Reshaping a nanobody against a Nocardiopsis glyoxalase superfamily protein

Our target is a glyoxalase/bleomycin resistance protein/dioxygenase superfamily protein from Nocardiopsis.

Here is its sequence: MPESIFATHACLDSLVLYTTRAEECRDFYNALGLAFGEESDPVRDGPSRYTSRLPLGPVLEIRPAPDGHGASDLRLSLALDVTETDPPLSRGEHLLIDPDGRRVDVTVL

And here is the starting nanobody: EVQLLESGGGLVQPGGSLRLSCAASGRTFDPYSMAWFRQAPGKERELVSEIDDDGPPNYADSVKGRFTISRDNSKNTLYLQMNSLKPEDTAVYYCNAIAQRGLIAFLYWGQGTLVTVSS

Co-folded model of the target and the binder:
């Protein structure tokens, strides 16, 4: 019965992180190797957005938020199968905090 | 690898005192924030006291005036002086630290030390 109550075909297609600290968040996640790049679109007047395209996961976007927009109480879990972090992370689990105070749990495979 | 190791817990009568210590083992460790949390049976872990590089210590209302947080000059050891202990202070006490290395902030927890306040 437990397997029959779970979705068999669902995926998270995208996730948007709104933040007043977009560049700090970009740099944090890029230190983990997520390769956020500036969105190259024709919008000329908006603040910069950053995206990371995970090979087997969602498109992640860091998007600037208006003043007074608090960070949500969201925890992220990331699995890294290569050691591209700066500083280097050993194999195993690490508990991190992003610039907005979000808990980011990392497992280095 | 850095580990936080708590000590100084034990059984004490109401009105008594205990001093908890938290030492970092391993390499050079320079946290910008250290704290004590506690967790009583059946309850969520709660902040007891916090000390940051840039400000005065903070205390939960339930412990103000009775508990004093401090760290030594090397910033490798955190203390909690607990006076006028009450049965409500019975909990596992955890050391917590946040340290920046490059662009990454790391969160560390100790394993906890049990404080029992009972007749």
């Amino acid at each position: 019965m437990p397997e029959s109550i779970f979705a068999t075909h669902a995926c998270l297609d995208s996730l948007v992180l709104y933040t007043t600290r977009a560049e700090e968040c970009r740099d944090f996640y890029n230190a983990l190797g997520l390769a956020f790049g500036e969105e190259s679109d024709p919008v000329r007047d908006g603040p910069s957005r950053y995206t990371s395209r995970l090979p087997l996961g969602p498109v992640l976007e860091i998007r600037p938020a208006p003043d007074g927009h608090g960070a949500s109480d969201l925890r992220l879990s990331l699995a890294l199968d290569v050691t591209e972090t700066d500083p280097p992370l050993s194999r195993g689990e690490h508990l991190l905090i992003d610039p907005d105070g979000r808990r980011v749990d990392v497992t280095v495979l | 690898e850095v580990q936080l190791l708590e000590s100084g817990g034990g059984l004490v009568q109401p009105g008594g005192s205990l001093r908890l210590s938290c030492a970092a083992s391993g390499r050079t460790f320079d946290p910008y924030s250290m704290a004590w949390f506690r967790q009583a049976p059946g309850k969520e872990r709660e902040l007891v006291s916090e000390i940051d590089d840039d400000g005065p210590p903070n205390y939960a209302d339930s412990v103000k005036g009775r508990f004093t947080i401090s760290r030594d000059n090397s910033k490798n050891t955190l203390y909690l002086q607990m006076n006028s202990l009450k049965p409500e202070d019975t909990a596992v006490y955890y050391c917590n630290a946040i340290a920046q290395r490059g662009l990454i902030a790391f969160l560390y927890w100790g394993q906890g030390t049990l404080v029992t306040v009972s007749s």

Every verdict on binding comes from a score given to a predicted interface, so structures and outcomes alike are computed, not measured.

We begin with Arg101→Ile/Leu107→Tyr, both in the binder's CDR3 loop, numbering sequentially along each chain. The pair is predicted to weaken binding greatly. In the starting design, our incumbent, Arg101 rests on the target's Pro87, while Leu107 makes a backbone hydrogen bond with the target's Leu95 and lies against its Leu95, Ile97 and Arg103. The new design has no reliable pose, so we cannot tell which replacement does the harm.

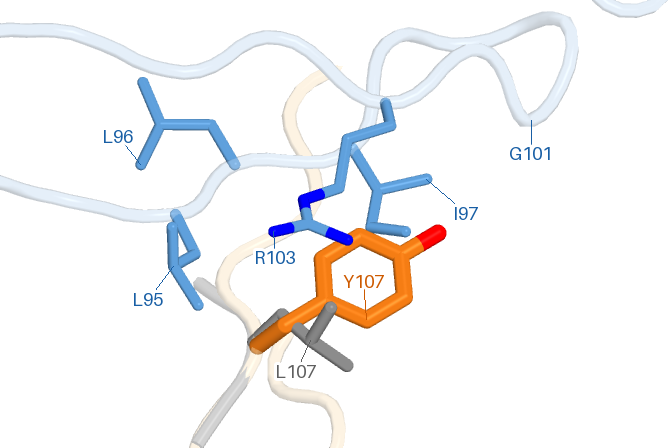
Leu107→Tyr is laid onto the earlier pose near target Leu95, Ile97 and Arg103, with the old side chain gray, the new one orange and target residues blue. The close-ups each come from a single predicted structure, whose polar contacts are dashed; the text goes by what most predictions agree on, which may be fewer bonds.

Next comes Ile104→Trp, also in CDR3, and by the score it is far inferior. Ile104 sits in a hydrophobic pocket, which the target builds from helical Phe28, Ala31 and Leu32, loop residue Pro87 and strand residue Leu96. With tryptophan, the binder cannot be placed with confidence. Plausibly the double ring is too bulky for the space.

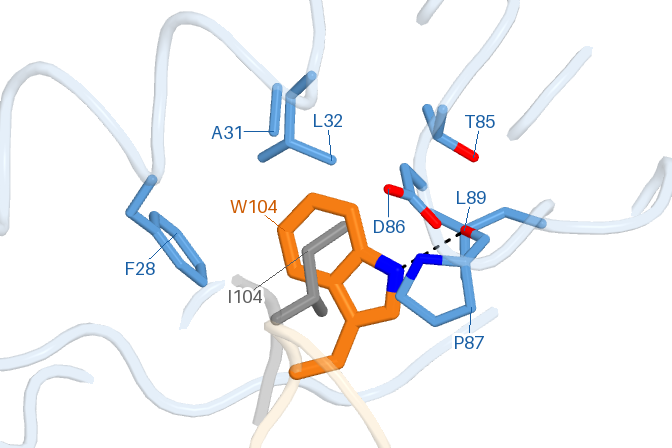
Ile104→Trp is shown among target Phe28, Ala31, Leu32 and Pro87.

Now take Leu103→Gly/Phe106→Ser/Leu107→Asp, which sharply weakens predicted binding. In the incumbent, Leu103 leans on the target's Asp27 and Ala31, and Phe106 covers its Pro87, Leu89 and Leu96. All three replacements take away a large hydrophobic side chain. That probably leaves too little nonpolar surface to bury, though we have no dependable structure to check.

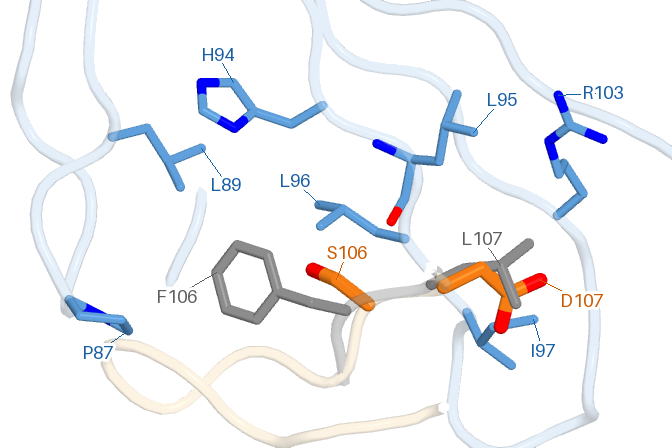
Leu107→Asp and Phe106→Ser are overlaid on the earlier pose beside target Leu89, Leu95, Leu96 and Arg103.

With Leu103→Ile/Ile104→Ser/Ala105→Gly, we get a design that is much inferior by the score. Serine offers a small polar group to the pocket Ile104 fills, and glycine may loosen the chain where Ala105 hydrogen-bonds, backbone to backbone, with the target's Ile97. The pose is uncertain, and the three effects cannot be separated.

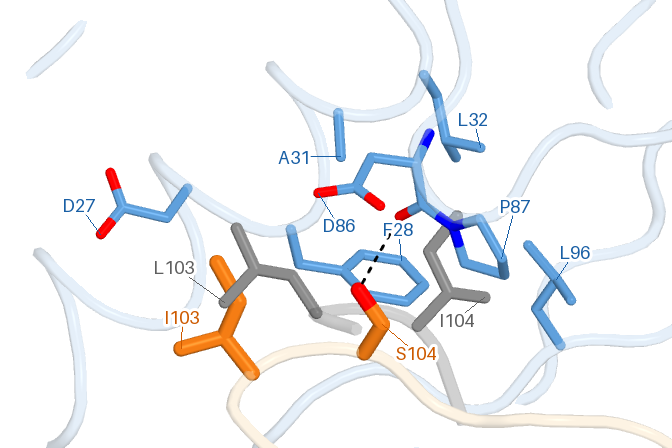
Ile104→Ser and Leu103→Ile appear with target Asp27, Phe28, Ala31 and Leu32.

What about Phe106→Ile alone? It is predicted to weaken binding, and no clear pose emerges. Isoleucine is still hydrophobic, so greasiness seems insufficient here. A flat ring may span the target's Pro87, Leu89 and Leu96 in a way that a shorter, branched side chain cannot.

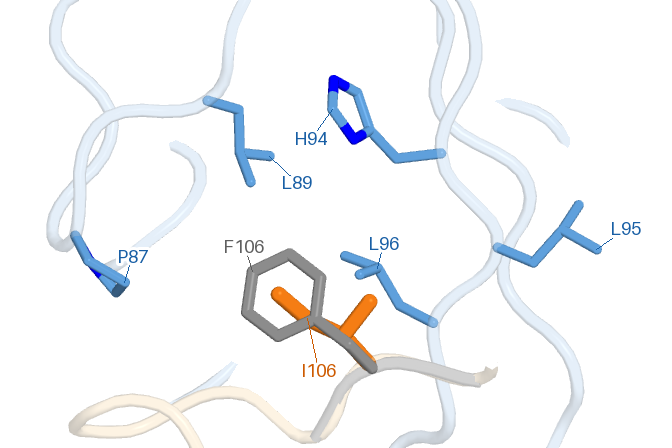
Phe106→Ile is shown beside target Pro87, Leu89 and Leu96.

We turn to Ala105→Pro/Leu107→Arg, and predicted binding falls steeply. These positions hydrogen-bond to the backbone of the target strand at Ile97 and Leu95. Proline has no amide hydrogen to donate, and arginine would bring positive charge near the target's Arg103. Either could hurt, but without a trustworthy pose both remain inferences.

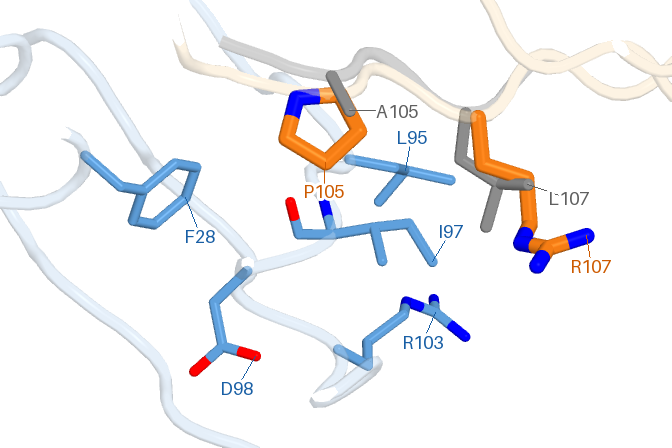
Ala105→Pro and Leu107→Arg are laid onto the earlier pose by target Leu95, Ile97 and Arg103.

The design Phe106→Met/Leu107→Val is inferior to the incumbent by the score. Methionine trades the ring lying on the target's Leu89 and Leu96 for a flexible chain, and valine has less reach across the target strand than leucine. Both are nonpolar, so shape may be the issue, although the model cannot settle where this binder sits.

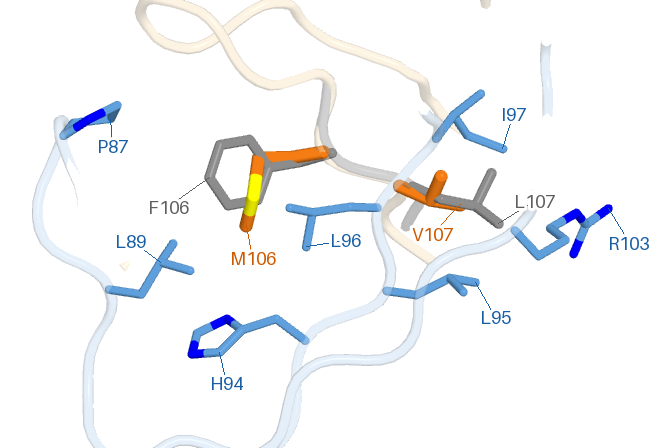
Phe106→Met and Leu107→Val appear with target Leu89, Leu95, Leu96 and Ile97.

Consider Leu107→Gln by itself. This replacement is expected to weaken binding, and here we can compare contacts. Glutamine keeps the backbone hydrogen bond to the target's Leu95 and still lies against Leu95 and Ile97, but loses leucine's contact with the target's Arg103. So a polar side chain fits, yet a neutral amide apparently gains nothing to offset what it gives up.

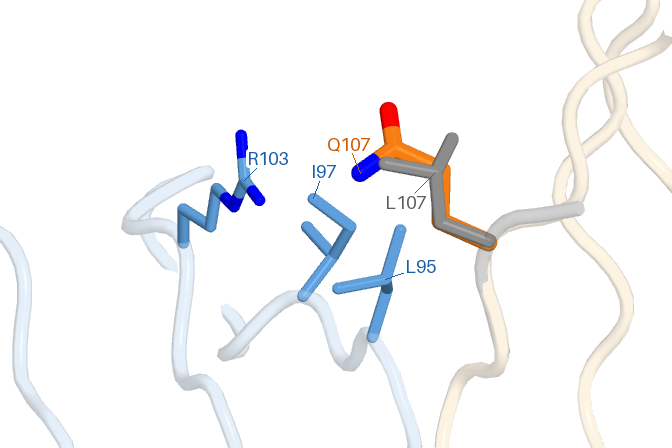
Leu107→Gln is shown with target Leu95, Ile97 and Arg103.

Then we have Arg101→Gly/Ile104→Met/Phe106→Ile, far inferior by the score and without a convincing pose. All three original side chains touch the target's Pro87. We have seen isoleucine at 106 cost something on its own; removing the arginine and offering the pocket a flexible methionine may add to that.

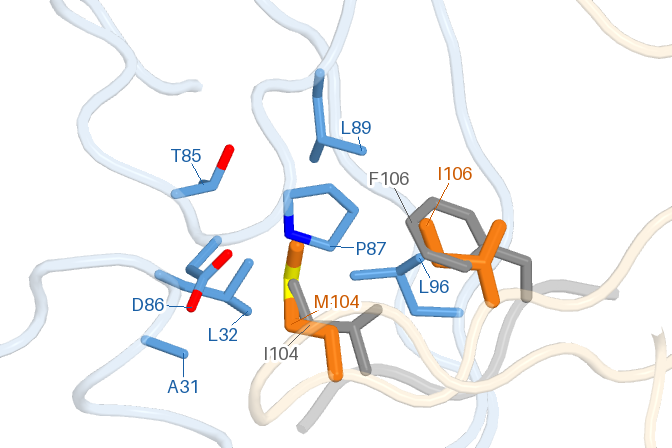
Ile104→Met and Phe106→Ile appear among target Ala31, Leu32, Pro87 and Leu96.

Arg101→Met/Phe106→His/Leu107→Trp is predicted to weaken binding considerably. Histidine offers the target's Leu89 and Leu96 a smaller, more polar ring, while tryptophan needs much more room on the target strand than leucine does. The binder's placement is too doubtful to show which matters, and the starting design remains the incumbent.

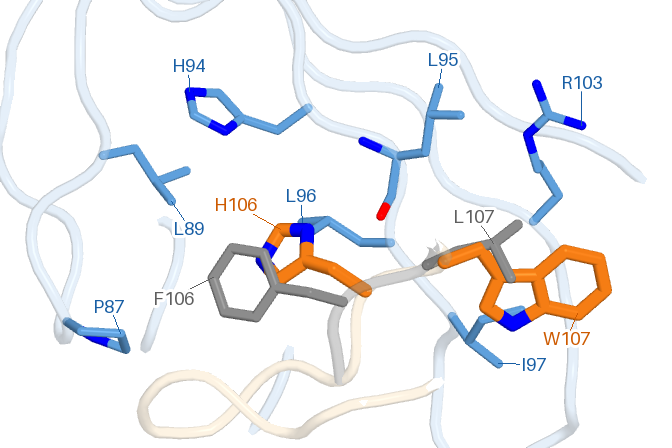
Leu107→Trp and Phe106→His are overlaid on the earlier pose near target Leu89, Leu95, Leu96 and Ile97.

Now consider Pro31→Phe/Leu103→Ile/Ile104→Tyr. This design is superior by the score, and all three replacements carry forward. Tyr104 hydrogen-bonds to the target backbone at Ala31 and Pro87, keeps the pocket contacts except Phe28, and adds Leu89. Ile103 still touches the target's Asp27 and Ala31 and now reaches Phe28 and Pro87, while the binder's Arg101 and Phe106 let go of that proline.

Tyrosine seems to suit a pocket with greasy walls and available backbone groups, supplying a ring for the former and a hydroxyl for the latter. Binder position 31, in CDR1, makes no lasting contact before or after. Still, the three arrive together, so none can claim the gain alone.

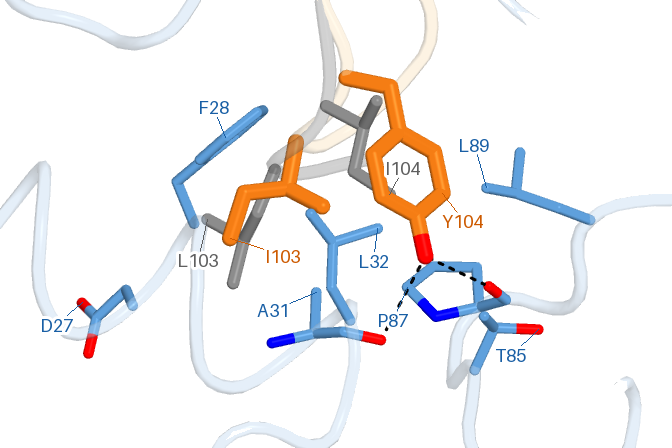
Ile104→Tyr and Leu103→Ile are shown with target Asp27, Phe28, Ala31, Pro87 and Leu89.

From this incumbent, Ser33→Leu/Asp54→Glu/Ile103→Ala greatly weakens predicted binding and leaves the pose unresolved. The binder's Ser33 in CDR1 and Asp54 in CDR2 have no consistent target contact. Suspicion therefore falls on alanine, probably too short to bridge the target's helix and Pro87 as Ile103 does, though the other two could act indirectly.

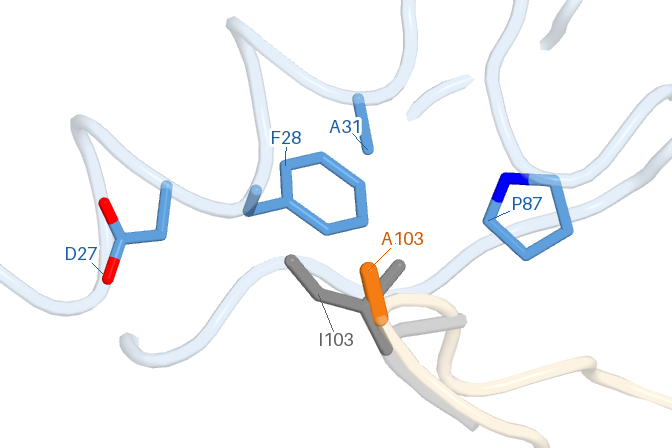
Ile103→Ala appears beside target Asp27, Phe28, Ala31 and Pro87.

Tyr104→Phe removes just the hydroxyl, and the design is about level with the incumbent by the score. The hydrogen bonds to the target's Ala31 and Pro87 disappear, but the ring picks up its Phe28, Thr85 and Asp86. Meanwhile the binder's Ile103 loses touch with target Ala31 and Pro87. New packing may offset those losses, which suggests that the ring matters more than the hydroxyl. We keep tyrosine.

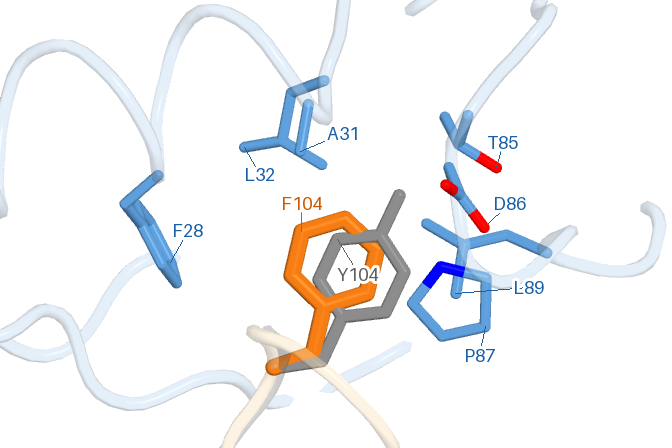
Tyr104→Phe is shown among target Phe28, Ala31, Thr85, Asp86 and Pro87.

At the same position, Tyr104→Val is far inferior by the score. Valine has no hydroxyl for the target backbone and probably cannot fill the space between the target's Leu32, Leu89 and Leu96. There is no reliable pose to inspect, but since phenylalanine manages without the hydroxyl, lost volume is the likelier cause.

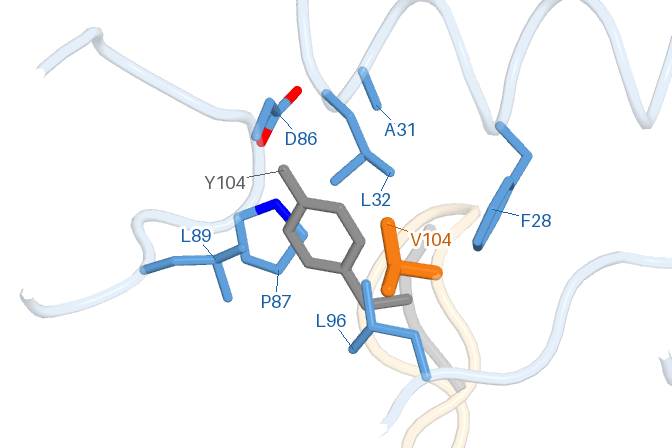
Tyr104→Val appears with target Ala31, Leu32, Pro87, Leu89 and Leu96.

With Ile98→Tyr/Phe106→Gly/Leu107→Phe, the prediction is much weaker binding. The binder's Ile98, early in CDR3, only grazes the target's Ile97. Glycine removes the ring covering the target's Leu89 and Leu96, and new rings at 98 and 107 evidently do not rescue the design. They might even crowd the strand, but the pose is too uncertain to say.

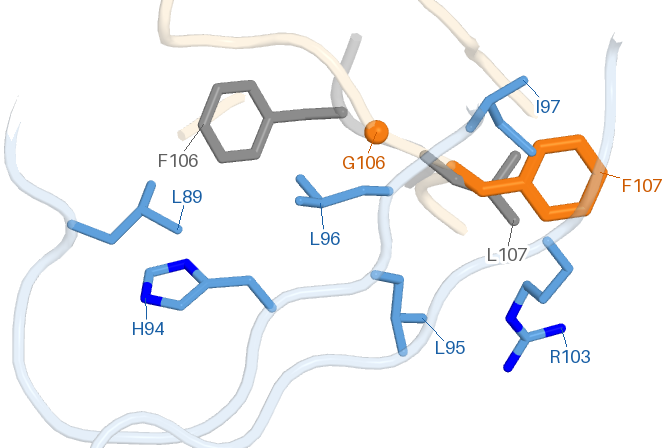
Leu107→Phe and Phe106→Gly are laid onto the earlier pose near target Leu89, Leu95, Leu96 and Ile97.

Next, Leu107→Thr on its own proves much inferior by the score, with no confident placement. Threonine is short, polar and branched close to the backbone. It likely cannot stretch across the target's Leu95, Ile97 and Arg103 as leucine does. The longer glutamine holds its pose in the starting background, so reach may count for more than polarity.

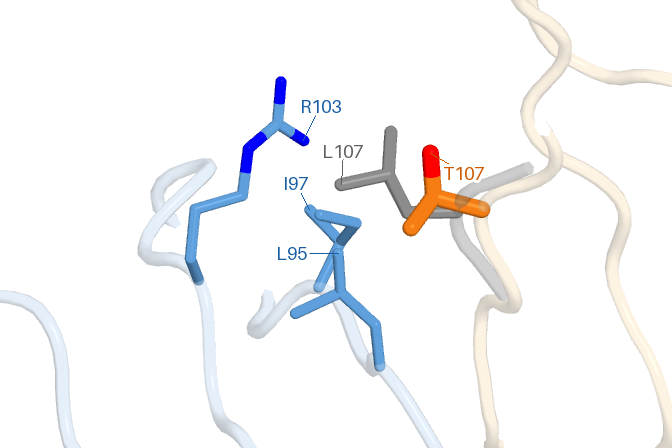
Leu107→Thr is shown beside target Leu95, Ile97 and Arg103.

We move to Ala105→Lys/Leu107→Glu. The pair is predicted to strengthen binding, and both join the incumbent. Lys105, like alanine, lies against the target's Ile97 and hydrogen-bonds to it through the backbone. Glu107 preserves the backbone bond to the target's Leu95 and the packing on Leu95 and Ile97, and turns a simple contact with the target's Arg103 into a salt bridge.

Recall that glutamine, similar in shape but neutral, loses that arginine. Charge pairing is thus an attractive explanation, although no design separates the glutamate from the lysine.

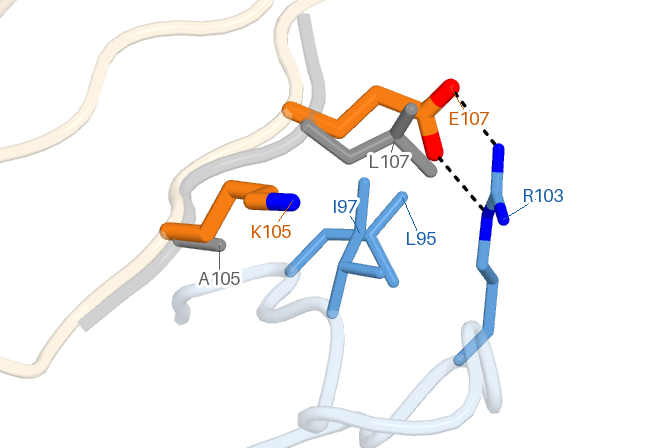
Leu107→Glu and Ala105→Lys appear with target Leu95, Ile97 and Arg103.

Over in the binder's CDR1, Tyr32→Asp gives a design that is superior by the score and becomes the incumbent. Neither tyrosine nor aspartate makes a steady contact with the target, so the contacts do not explain this gain. An indirect effect on loop shape or overall charge is possible, but only a guess.

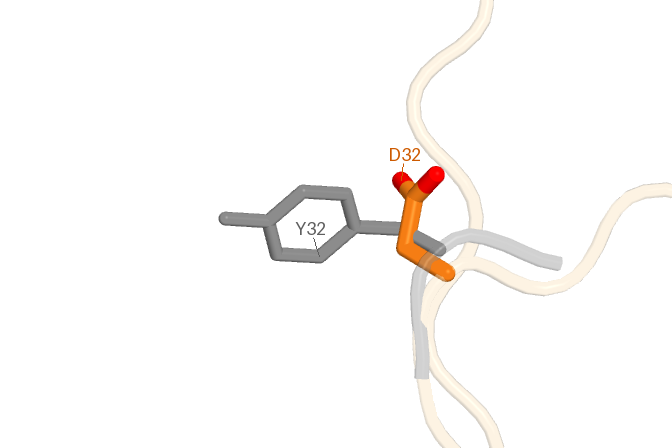
Tyr32→Asp is shown with no target residue near enough to draw.

Now take Tyr104→Phe/Phe106→Ser/Glu107→Thr, which is predicted to weaken binding severely and yields no dependable pose. Phenylalanine at 104 makes little difference alone in an earlier background, so the others are likelier causes. Serine gives up the ring on the target's Leu89 and Leu96, and threonine cannot form the salt bridge with its Arg103. The incumbent stands.

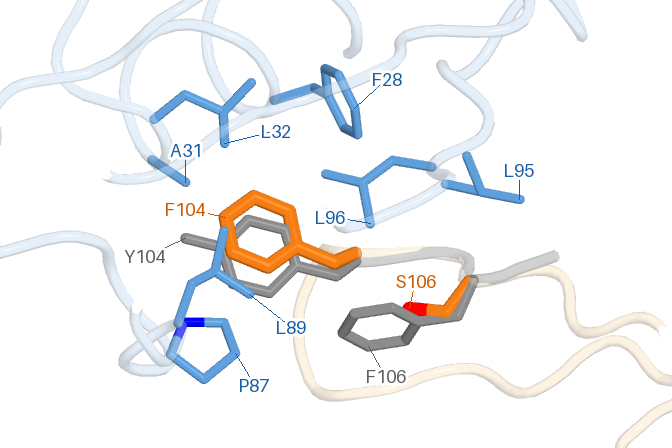
Tyr104→Phe and Phe106→Ser appear among target Phe28, Ala31, Leu32, Leu89 and Leu96.

The best design overall therefore carries Pro31→Phe/Tyr32→Asp/Leu103→Ile/Ile104→Tyr/Ala105→Lys/Leu107→Glu. It is far superior to the start by the score, and its interface is predicted with confidence.

Here is its sequence: EVQLLESGGGLVQPGGSLRLSCAASGRTFDFDSMAWFRQAPGKERELVSEIDDDGPPNYADSVKGRFTISRDNSKNTLYLQMNSLKPEDTAVYYCNAIAQRGIYKFEYWGQGTLVTVSS

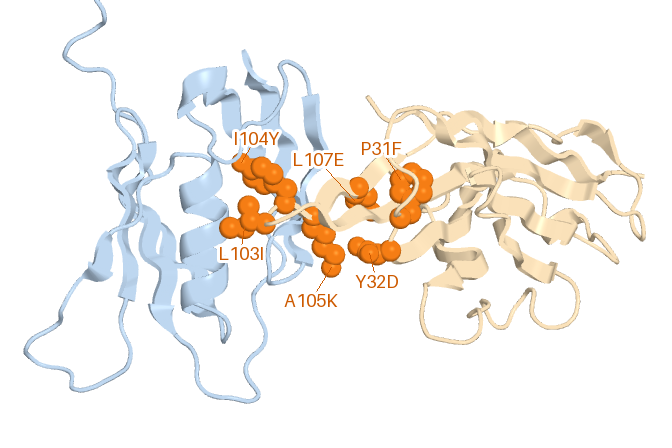
The whole final complex is shown with the target pale blue, the binder pale orange and the side chains that differ from the start as orange spheres.

So what does this target want? The predictions favor an interface carried by CDR3 positions 103 to 107, with the binder's Ile98 also resting on the target's Ile97. At 103 they favor a substantial aliphatic side chain, such as isoleucine, against the target helix. At 104 they favor a single aromatic ring, tyrosine or phenylalanine, in the hydrophobic pocket, and at 106 phenylalanine over the target's Leu89 and Leu96. Positions 105 and 107 do best with their backbones paired to the target strand, alanine or lysine serving at 105 and glutamate at 107 reaching the target's Arg103. Aspartate at binder position 32 is favored too, for reasons the contacts leave open.

The predictions disfavor anything as large as tryptophan or as small as valine at 104, giving up the phenylalanine at 106, and threonine or neutral glutamine at 107. Designs with a tiny residue at 103, glycine or proline at 105, or an aromatic or positive residue at 107 also fare poorly, but those replacements always come with others, so we should treat those warnings as more tentative.